# Side-chain changes in a minibinder against a DUF427 protein

Target, a DUF427 domain-containing protein from leotiomyceta: MLNPATFPRPPACEKTSRHLTVTLQNGTKVADTKEAYWVLETYHPPTYYLPASSLLVPKSKSSARSTYCEWKGFATYWDIEGVKGKAWSYEDPSERFKALKGYLSFYAEPWECQVDGEVVVAQPGDFYGGWMTSDIQRESVKGAPGTRHW

Starting binder, 74 residues: MTPREIVAELLRLARADDPADHGRVRELLVELQKLVPVSSFPHGPNANDPDEVIAYLREVEARYPDQVGHFFRQ

Computed backbone of the complex, before any changes:
């Protein structure tokens, strides 16, 4: 059982051997790997970063989103198979997160994302991108009204 | 700029919602996130989306009320 309330700030970045897949709603596989990183941050479910080599379809830079993370730097967003700006990477990450350079992460929707065969549910809230799985203590995940200050 | 001044200006720009301001919104968001980090995972708000910017500013006020002031009624 993972407890996001015990995750650190600044976030931890660790290798994971979990099997990650990302699939379009039409069944086309987008990514498949057992060699990823996950980022663990207080009150968030893990965010998975998949190696660029695990991507099975082309990507193109997206203009849909422009964001900055105080820990990792500027995010680059990607359009994949007509899905706009729902995947991102850090192409010039901070020194602390240099292992993530070029690794891809995905919002839970509109993709079908899986962790070890379990279908991921989106983290509550409008713009949080965490992957909820049954091994996460959901009461420790921010996103519901009244929890944004966490 | 202080965190309070940055939040005030970001609110003004987001409410005006002029695409010409997106570059300035991005610059101010970068500065604010360095001064008062709130861990808006996986990253900060989309500078191009005023609703995300305003939602983020609510989070900043909730987390750092003494540094950013009182811009939102509860």
């Amino acid at each position: 059982m993972l407890n996001p309330a015990t995750f650190p700030r600044p976030p931890a970045c660790e290798k994971t051997s979990r099997h990650l897949t990302v699939t379009l709603q039409n069944g086309t596989k987008v990514a498949d790997t057992k060699e990823a990183y996950w980022v663990l941050e207080t009150y968030h479910p893990p965010t998975y970063y998949l190696p660029a080599s695990s991507l099975l379809v082309p990507k193109s830079k997206s203009s849909a989103r422009s964001t900055y993370c105080e820990w990792k730097g500027f995010a680059t967003y990607w359009d994949i198979e007509g899905v706009k700006g729902k995947a991102w990477s850090y192409e010039d990450p901070s020194e602390r997160f240099k292992a993530l350079k070029g690794y891809l992460s995905f919002y839970a929707e509109p993709w079908e994302c899986q962790v070890d065969g379990e279908v991921v549910v989106a983290q509550p809230g409008d713009f949080y991108g965490g992957w909820m799985t049954s091994d996460i203590q959901r009461e420790s995940v921010k996103g519901a009204p009244g929890t944004r200050h966490w | 700029m202080t965190p309070r001044e940055i939040v005030a200006e970001l609110l003004r720009l987001a409410r005006a919602d002029d695409p010409a301001d997106h570059g300035r919104v991005r610059e101010l968001l970068v500065e604010l996130q360095k001064l008062v980090p709130v861990s808006s995972f996986p990253h900060g708000p989309n500078a191009n989306d005023p609703d995300e910017v305003i939602a983020y500013l609510r989070e900043v006020e909730a987390r750092y009320p003494d540094q950013v002031g009182h811009f939102f009624r509860q």

The target site combined an exposed strand around Tyr68, an aromatic cluster of Tyr77, Trp88, Tyr90 and Tyr107, and loops bearing Glu41, Arg65 and Phe127. The binder faced it with its second and third helices and the loop between them. All structures and changes in binding were computed, not measured.

## S39R+F41K

Binder loop residue Ser39 hydrogen-bonded to target Arg9 and Glu41, while Phe41 lay against target Val39, Glu41, His44 and Thr47. Under S39R+F41K, the predicted interface became weaker. No reliable pose emerged, but long cationic side chains may have been unwelcome near target Arg9.

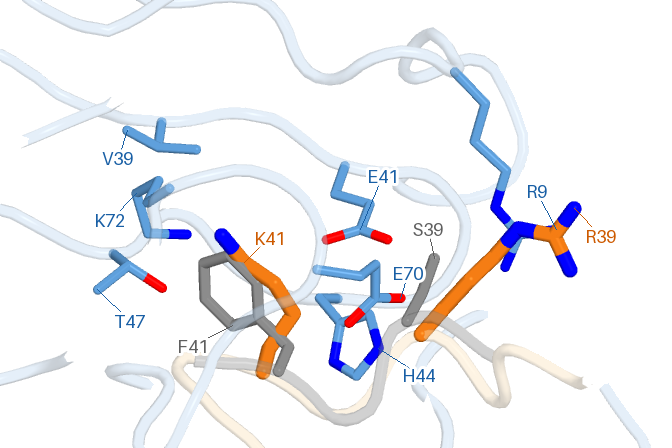
S39R+F41K, with old side chains in gray, new ones in orange, and target residues including Arg9, Glu41 and His44 in blue. Here and below, any dashes link polar atoms that lie close in one sampled model; the text counts only contacts that most of the models share.

## R26V+Q33H

In the binder's second helix, Arg26 rested on target Phe74, and Gln33 hydrogen-bonded to target Glu70 and the Tyr68 backbone. Carrying R26V+Q33H, the binder was expected to attach less firmly. Its placement was uncertain, and neither change could be singled out.

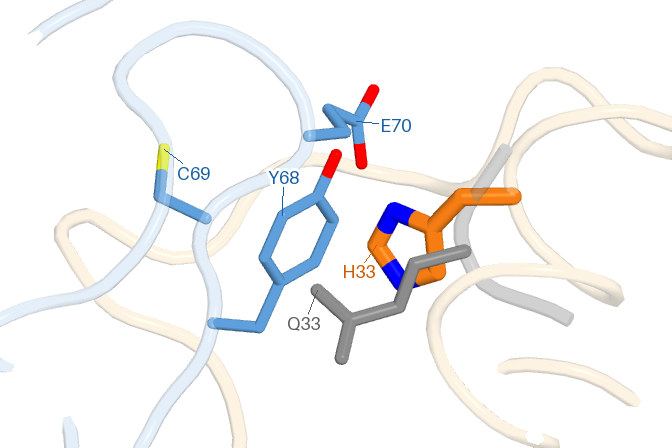
Q33H beside target Tyr68, Cys69 and Glu70.

## Q33W

Besides its hydrogen bonds, binder Gln33 packed against target Tyr68. Q33W disfavored binding in the model. The pose was unresolved; an indole, bulky and lacking the amide's acceptor oxygen, was probably a poor substitute.

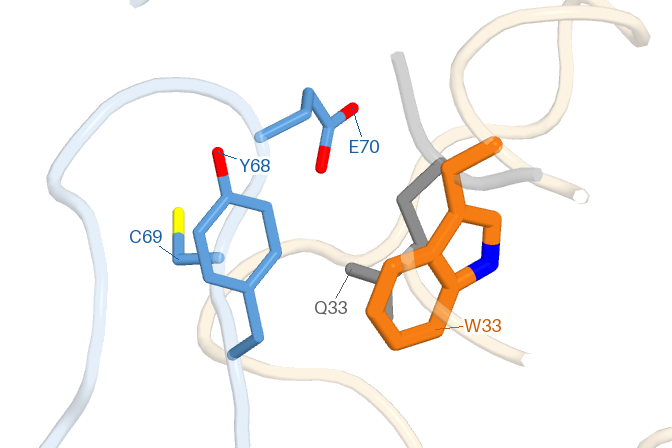
Q33W near target Tyr68 and Glu70.

## K34A+G44S

Binder Lys34 leaned on target Tyr68, and loop residue Gly44 formed a backbone-to-backbone hydrogen bond with the same tyrosine. For K34A+G44S, predicted association was strongly disfavored relative to the starting design. No dependable structure resulted, though a side chain at 44 could have obstructed the close backbone approach.

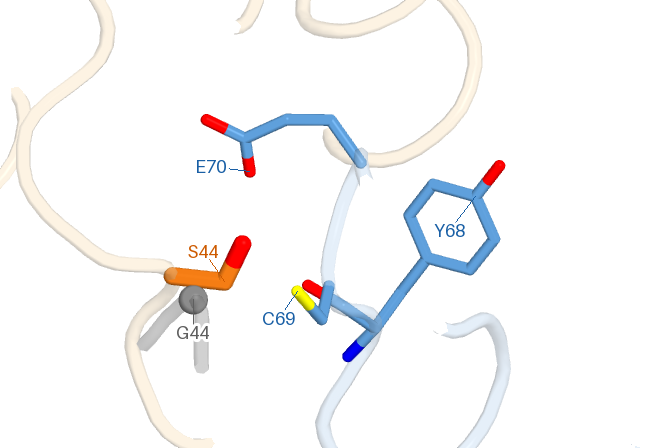
G44S overlaid on the earlier design's pose, with target Tyr68, Cys69 and Glu70.

## P42S+E52D

Binder Pro42 nestled against target Trp88, Tyr128 and Gly129, its backbone hydrogen-bonded to Lys72 and Tyr90. In the binder's third helix, Glu52 formed a salt bridge with target Arg65 and touched Phe127. Under P42S+E52D, the computed interface weakened. With the pose in doubt, losing the proline ring and shortening the acid were both plausible causes.

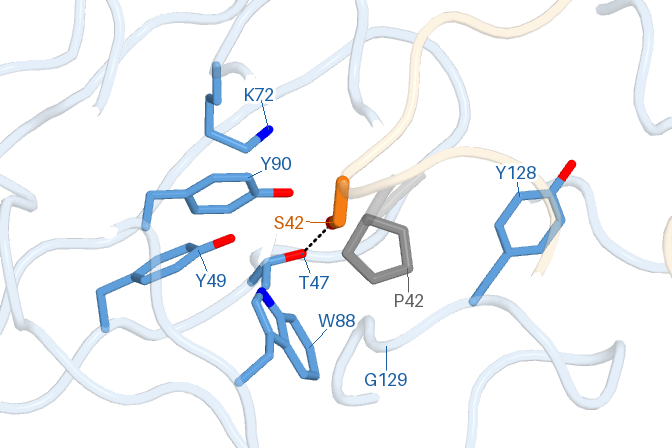
P42S among target Lys72, Trp88, Tyr90 and Tyr128.

## A47G+E52L

Binder Ala47 paired its backbone with that of target Ser66, close to the bridge from binder Glu52 to target Arg65. Carrying A47G+E52L, the binder was predicted to attach much less firmly. It could not be placed reliably. Glycine may have loosened the loop, and leucine could not supply a salt bridge.

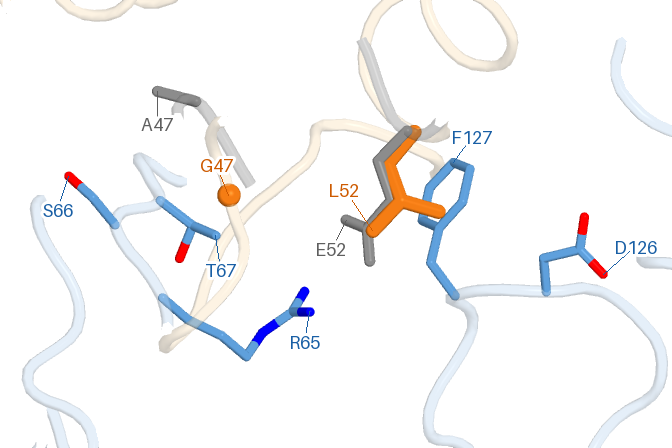
A47G+E52L overlaid on the earlier design's pose, with target Arg65, Ser66 and Phe127.

## Q33H+A55E

Binder Gln33 met target Tyr68 and Glu70, while Ala55, in the third helix, touched target Phe127. Q33H+A55E disfavored modelled binding and left the pose uncertain. Histidine at 33 had now appeared in two weaker mutants, but never alone, and a glutamate near target Asp126 could also have contributed.

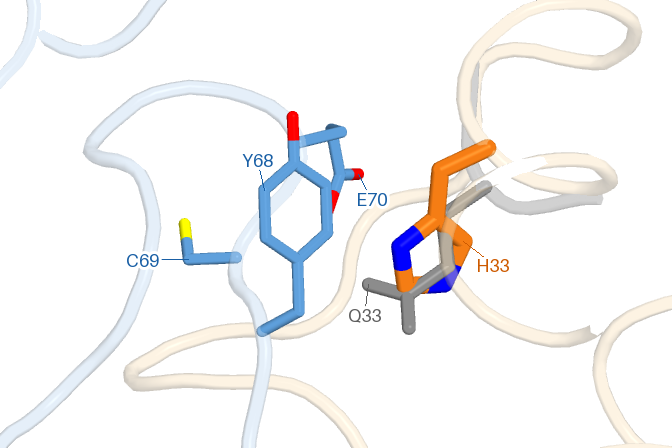
Q33H with target Tyr68, Cys69 and Glu70.

## P42L+E59I

Binder Pro42 sat against target Trp88 and Tyr128. Glu59, in the third helix, hydrogen-bonded to target Tyr128, formed a salt bridge with Lys142 and touched Arg148. For P42L+E59I, predicted association was less favorable than for the starting design.

Leu42 touched target Thr47 instead of the aromatics, and Ile59 retained only the Arg148 contact. The backbone bond to target Tyr68 passed from binder Gly44 to His43, suggesting that the loop had slipped without its proline, although the lost polar contacts at 59 may have mattered as much.

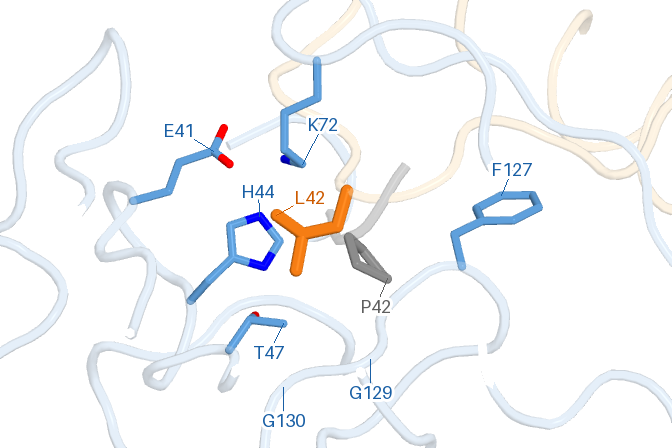
P42L near target His44, Thr47 and Gly129.

## N46T

Binder loop residue Asn46 hydrogen-bonded to the backbone of target Ala64 and Ser66 and lay against Arg65. Under N46T, the interface was predicted to become weaker. No trustworthy pose was found, but a short, branched side chain probably could not span the same backbone groups.

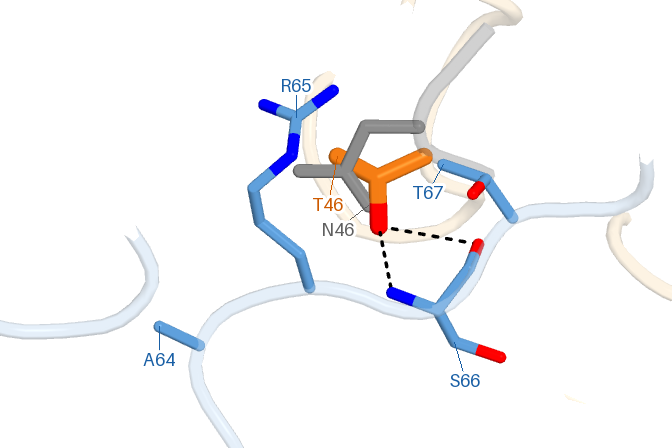
N46T beside target Ala64, Arg65 and Ser66.

## H43K

Binder His43 packed against target Thr67, Tyr77 and Trp88 and hydrogen-bonded to Tyr77 and Tyr107. Carrying H43K, the binder was expected to attach far less firmly. Its position was unresolved. This pocket probably needed a flat, polar ring, which a flexible, charged lysine could not imitate.

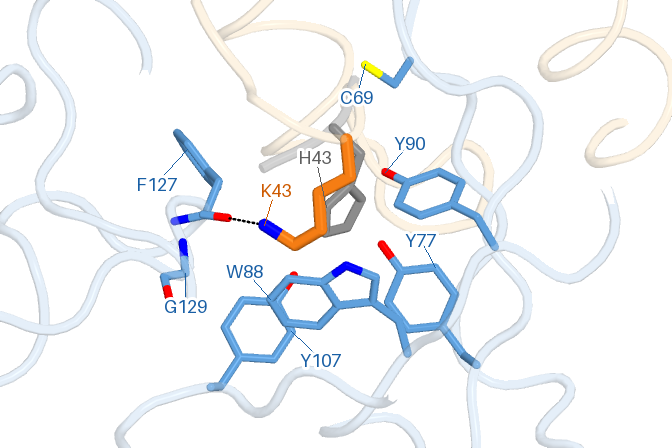
H43K among target Tyr77, Trp88, Tyr90 and Tyr107.

## F41S

Binder Phe41 lay against target Val39, Glu41, His44 and Thr47. F41S strongly favored predicted binding, and this mutant replaced the starting sequence as the best design so far.

Ser41 still touched target Glu41 and His44 and gained a backbone-to-backbone hydrogen bond with Gly129. Binder Ser39 added bonds to target Lys142 and the Thr42 backbone, and binder His43 reached target Cys69. A small residue apparently let the loop settle closer in this largely polar corner, something the long lysine tried earlier was unlikely to allow.

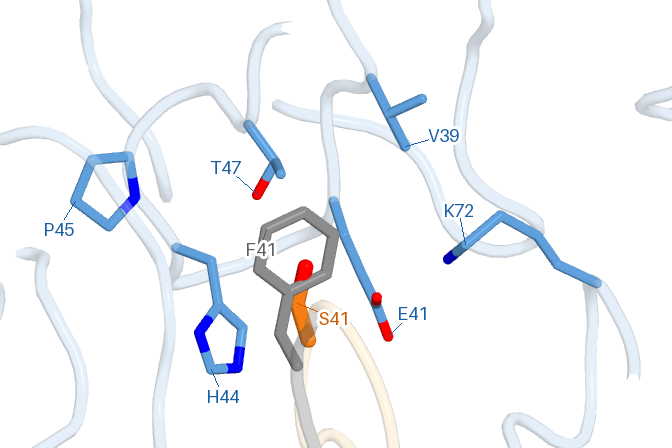
F41S near target Val39, Glu41, His44 and Thr47.

## N46D

In the F41S design, binder Asn46 still bonded to the backbone of target Ala64 and Ser66. For N46D, computed association was disfavored relative to the best design so far.

Asp46 gained a salt bridge with target Arg65 and kept the Ser66 bond but lost the one to Ala64; binder Gln33 also stopped packing on target Tyr68. The charge pair seemingly did not repay the loss of an amide, which can donate to a backbone carbonyl as a carboxylate cannot.

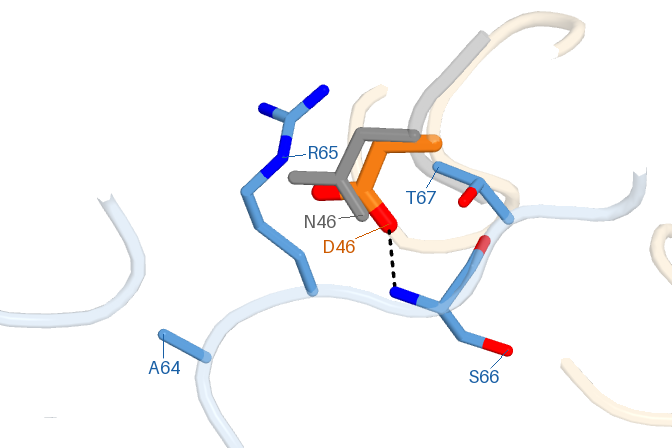
N46D beside target Ala64, Arg65 and Ser66.

## S39Q

Binder Ser39 now hydrogen-bonded to target Glu41, His44 and the Thr42 backbone. Under S39Q, the modelled interface became much weaker. Gln39 kept its backbone bonds to target His44 and Lys142 and brushed Arg9, but its side chain made no hydrogen bonds to the target. It was probably too long for these nearby partners.

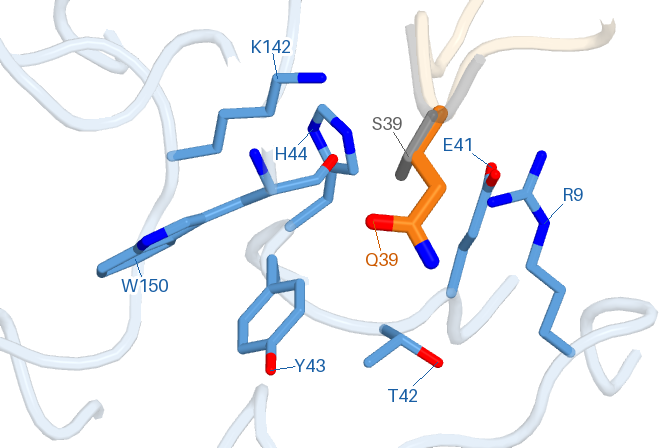
S39Q near target Arg9, Glu41, Thr42 and His44.

## N46W+E59W

Binder Asn46 held the target backbone around Arg65, while Glu59 engaged target Tyr128, Lys142 and Arg148. Carrying N46W+E59W, the binder was predicted to attach much less firmly. No credible pose remained; large rings had replaced polar anchors at separate sites, and either could have been responsible.

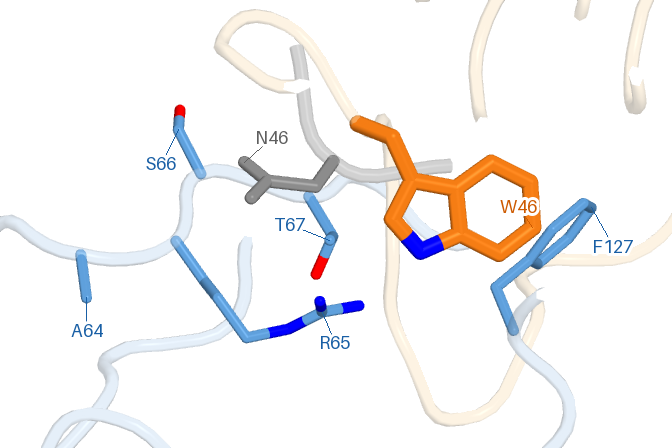
N46W overlaid on the earlier design's pose, with target Arg65, Ser66 and Phe127.

## G44D

Binder Gly44 paired its backbone with target Tyr68. G44D strongly disfavored binding in the prediction and gave no dependable pose. Together with the earlier serine mutant, this suggested that a side chain either had no room or disturbed a loop conformation suited to glycine.

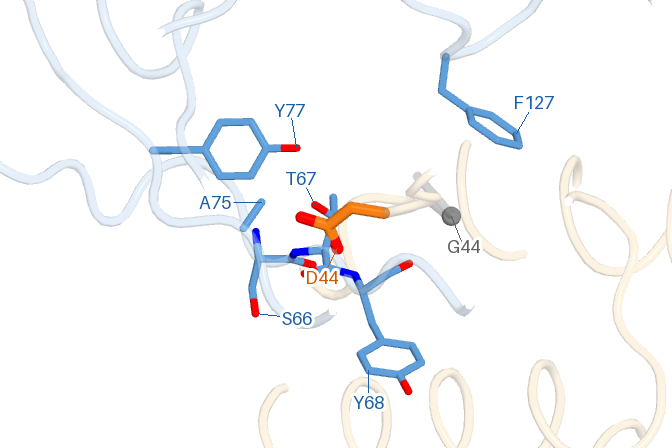
G44D overlaid on the earlier design's pose, with target Thr67, Tyr68 and Tyr77.

## R26Q+S39N

Binder Arg26 rested on target Phe74, and Ser39 bonded to target Glu41, Thr42 and His44. For R26Q+S39N, predicted association was favored over F41S alone, making this mutant the best design so far.

Gln26 kept the Phe74 contact and added a hydrogen bond to target Ser66. Asn39, shorter than glutamine, preserved the Thr42 and His44 bonds and touched Arg9, though it lost the bond to target Glu41. Binder His43 gained a bond to target Thr67, while binder Gln33 let go of target Tyr68. Either change, or both, could have produced the gain.

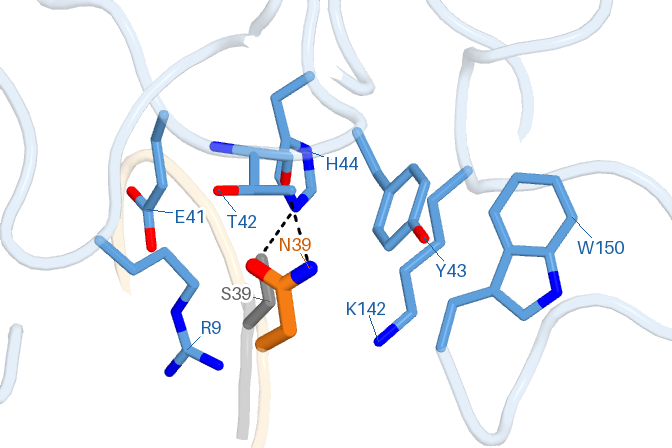
S39N near target Arg9, Thr42, His44 and Lys142.

## P45L+N46V

Binder Pro45 lay on target Phe127, next to the bonds from Asn46 to the target's Ala64 and Ser66 backbone. Under P45L+N46V, the predicted interface became far weaker, and the pose was unreliable. Valine's side chain could not hydrogen-bond, and removing proline may also have relaxed the loop.

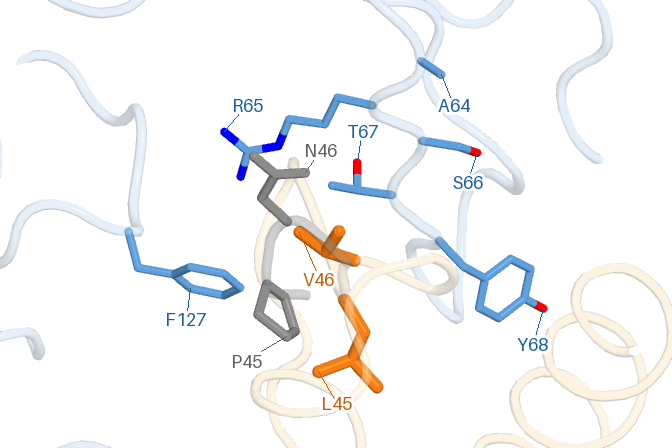
P45L+N46V near target Arg65, Ser66 and Phe127.

## What the target wants from a binder

The best design overall carried R26Q+S39N+F41S and was predicted to bind far better than the start, in a confidently modelled pose.

Final binder: MTPREIVAELLRLARADDPADHGRVQELLVELQKLVPVNSSPHGPNANDPDEVIAYLREVEARYPDQVGHFFRQ

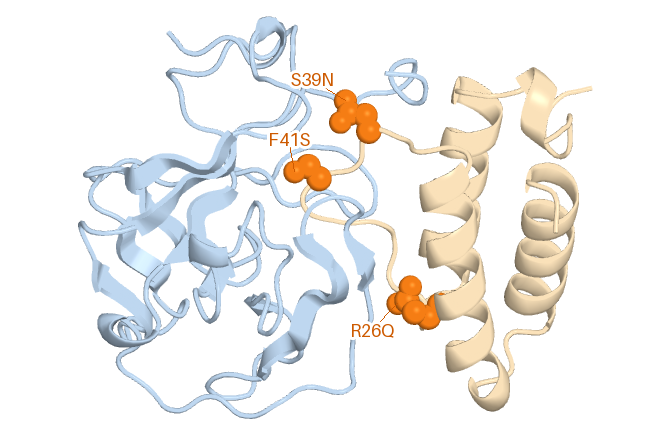
The final complex, with the target in pale blue, the binder in pale orange and the changed side chains as orange spheres.

The predictions favored a closely fitted binder loop: a short polar residue at 39, serine at 41, histidine at 43 in the aromatic pocket, glycine at 44 against the target strand, and asparagine at 46 for the target backbone. They also supported keeping Gln33 and, less directly because these were changed only in pairs, Pro42, Pro45, Ala47 and the glutamates at 52 and 59 that faced target Arg65 and Lys142. Glutamine at 26 was part of a favorable pair.

The computed results argued against long side chains at binder positions 39 and 41, a side chain at 44, and trading polar anchors for hydrophobic bulk. Even a new salt bridge was disfavored when it came at the cost of a hydrogen bond to the target's backbone.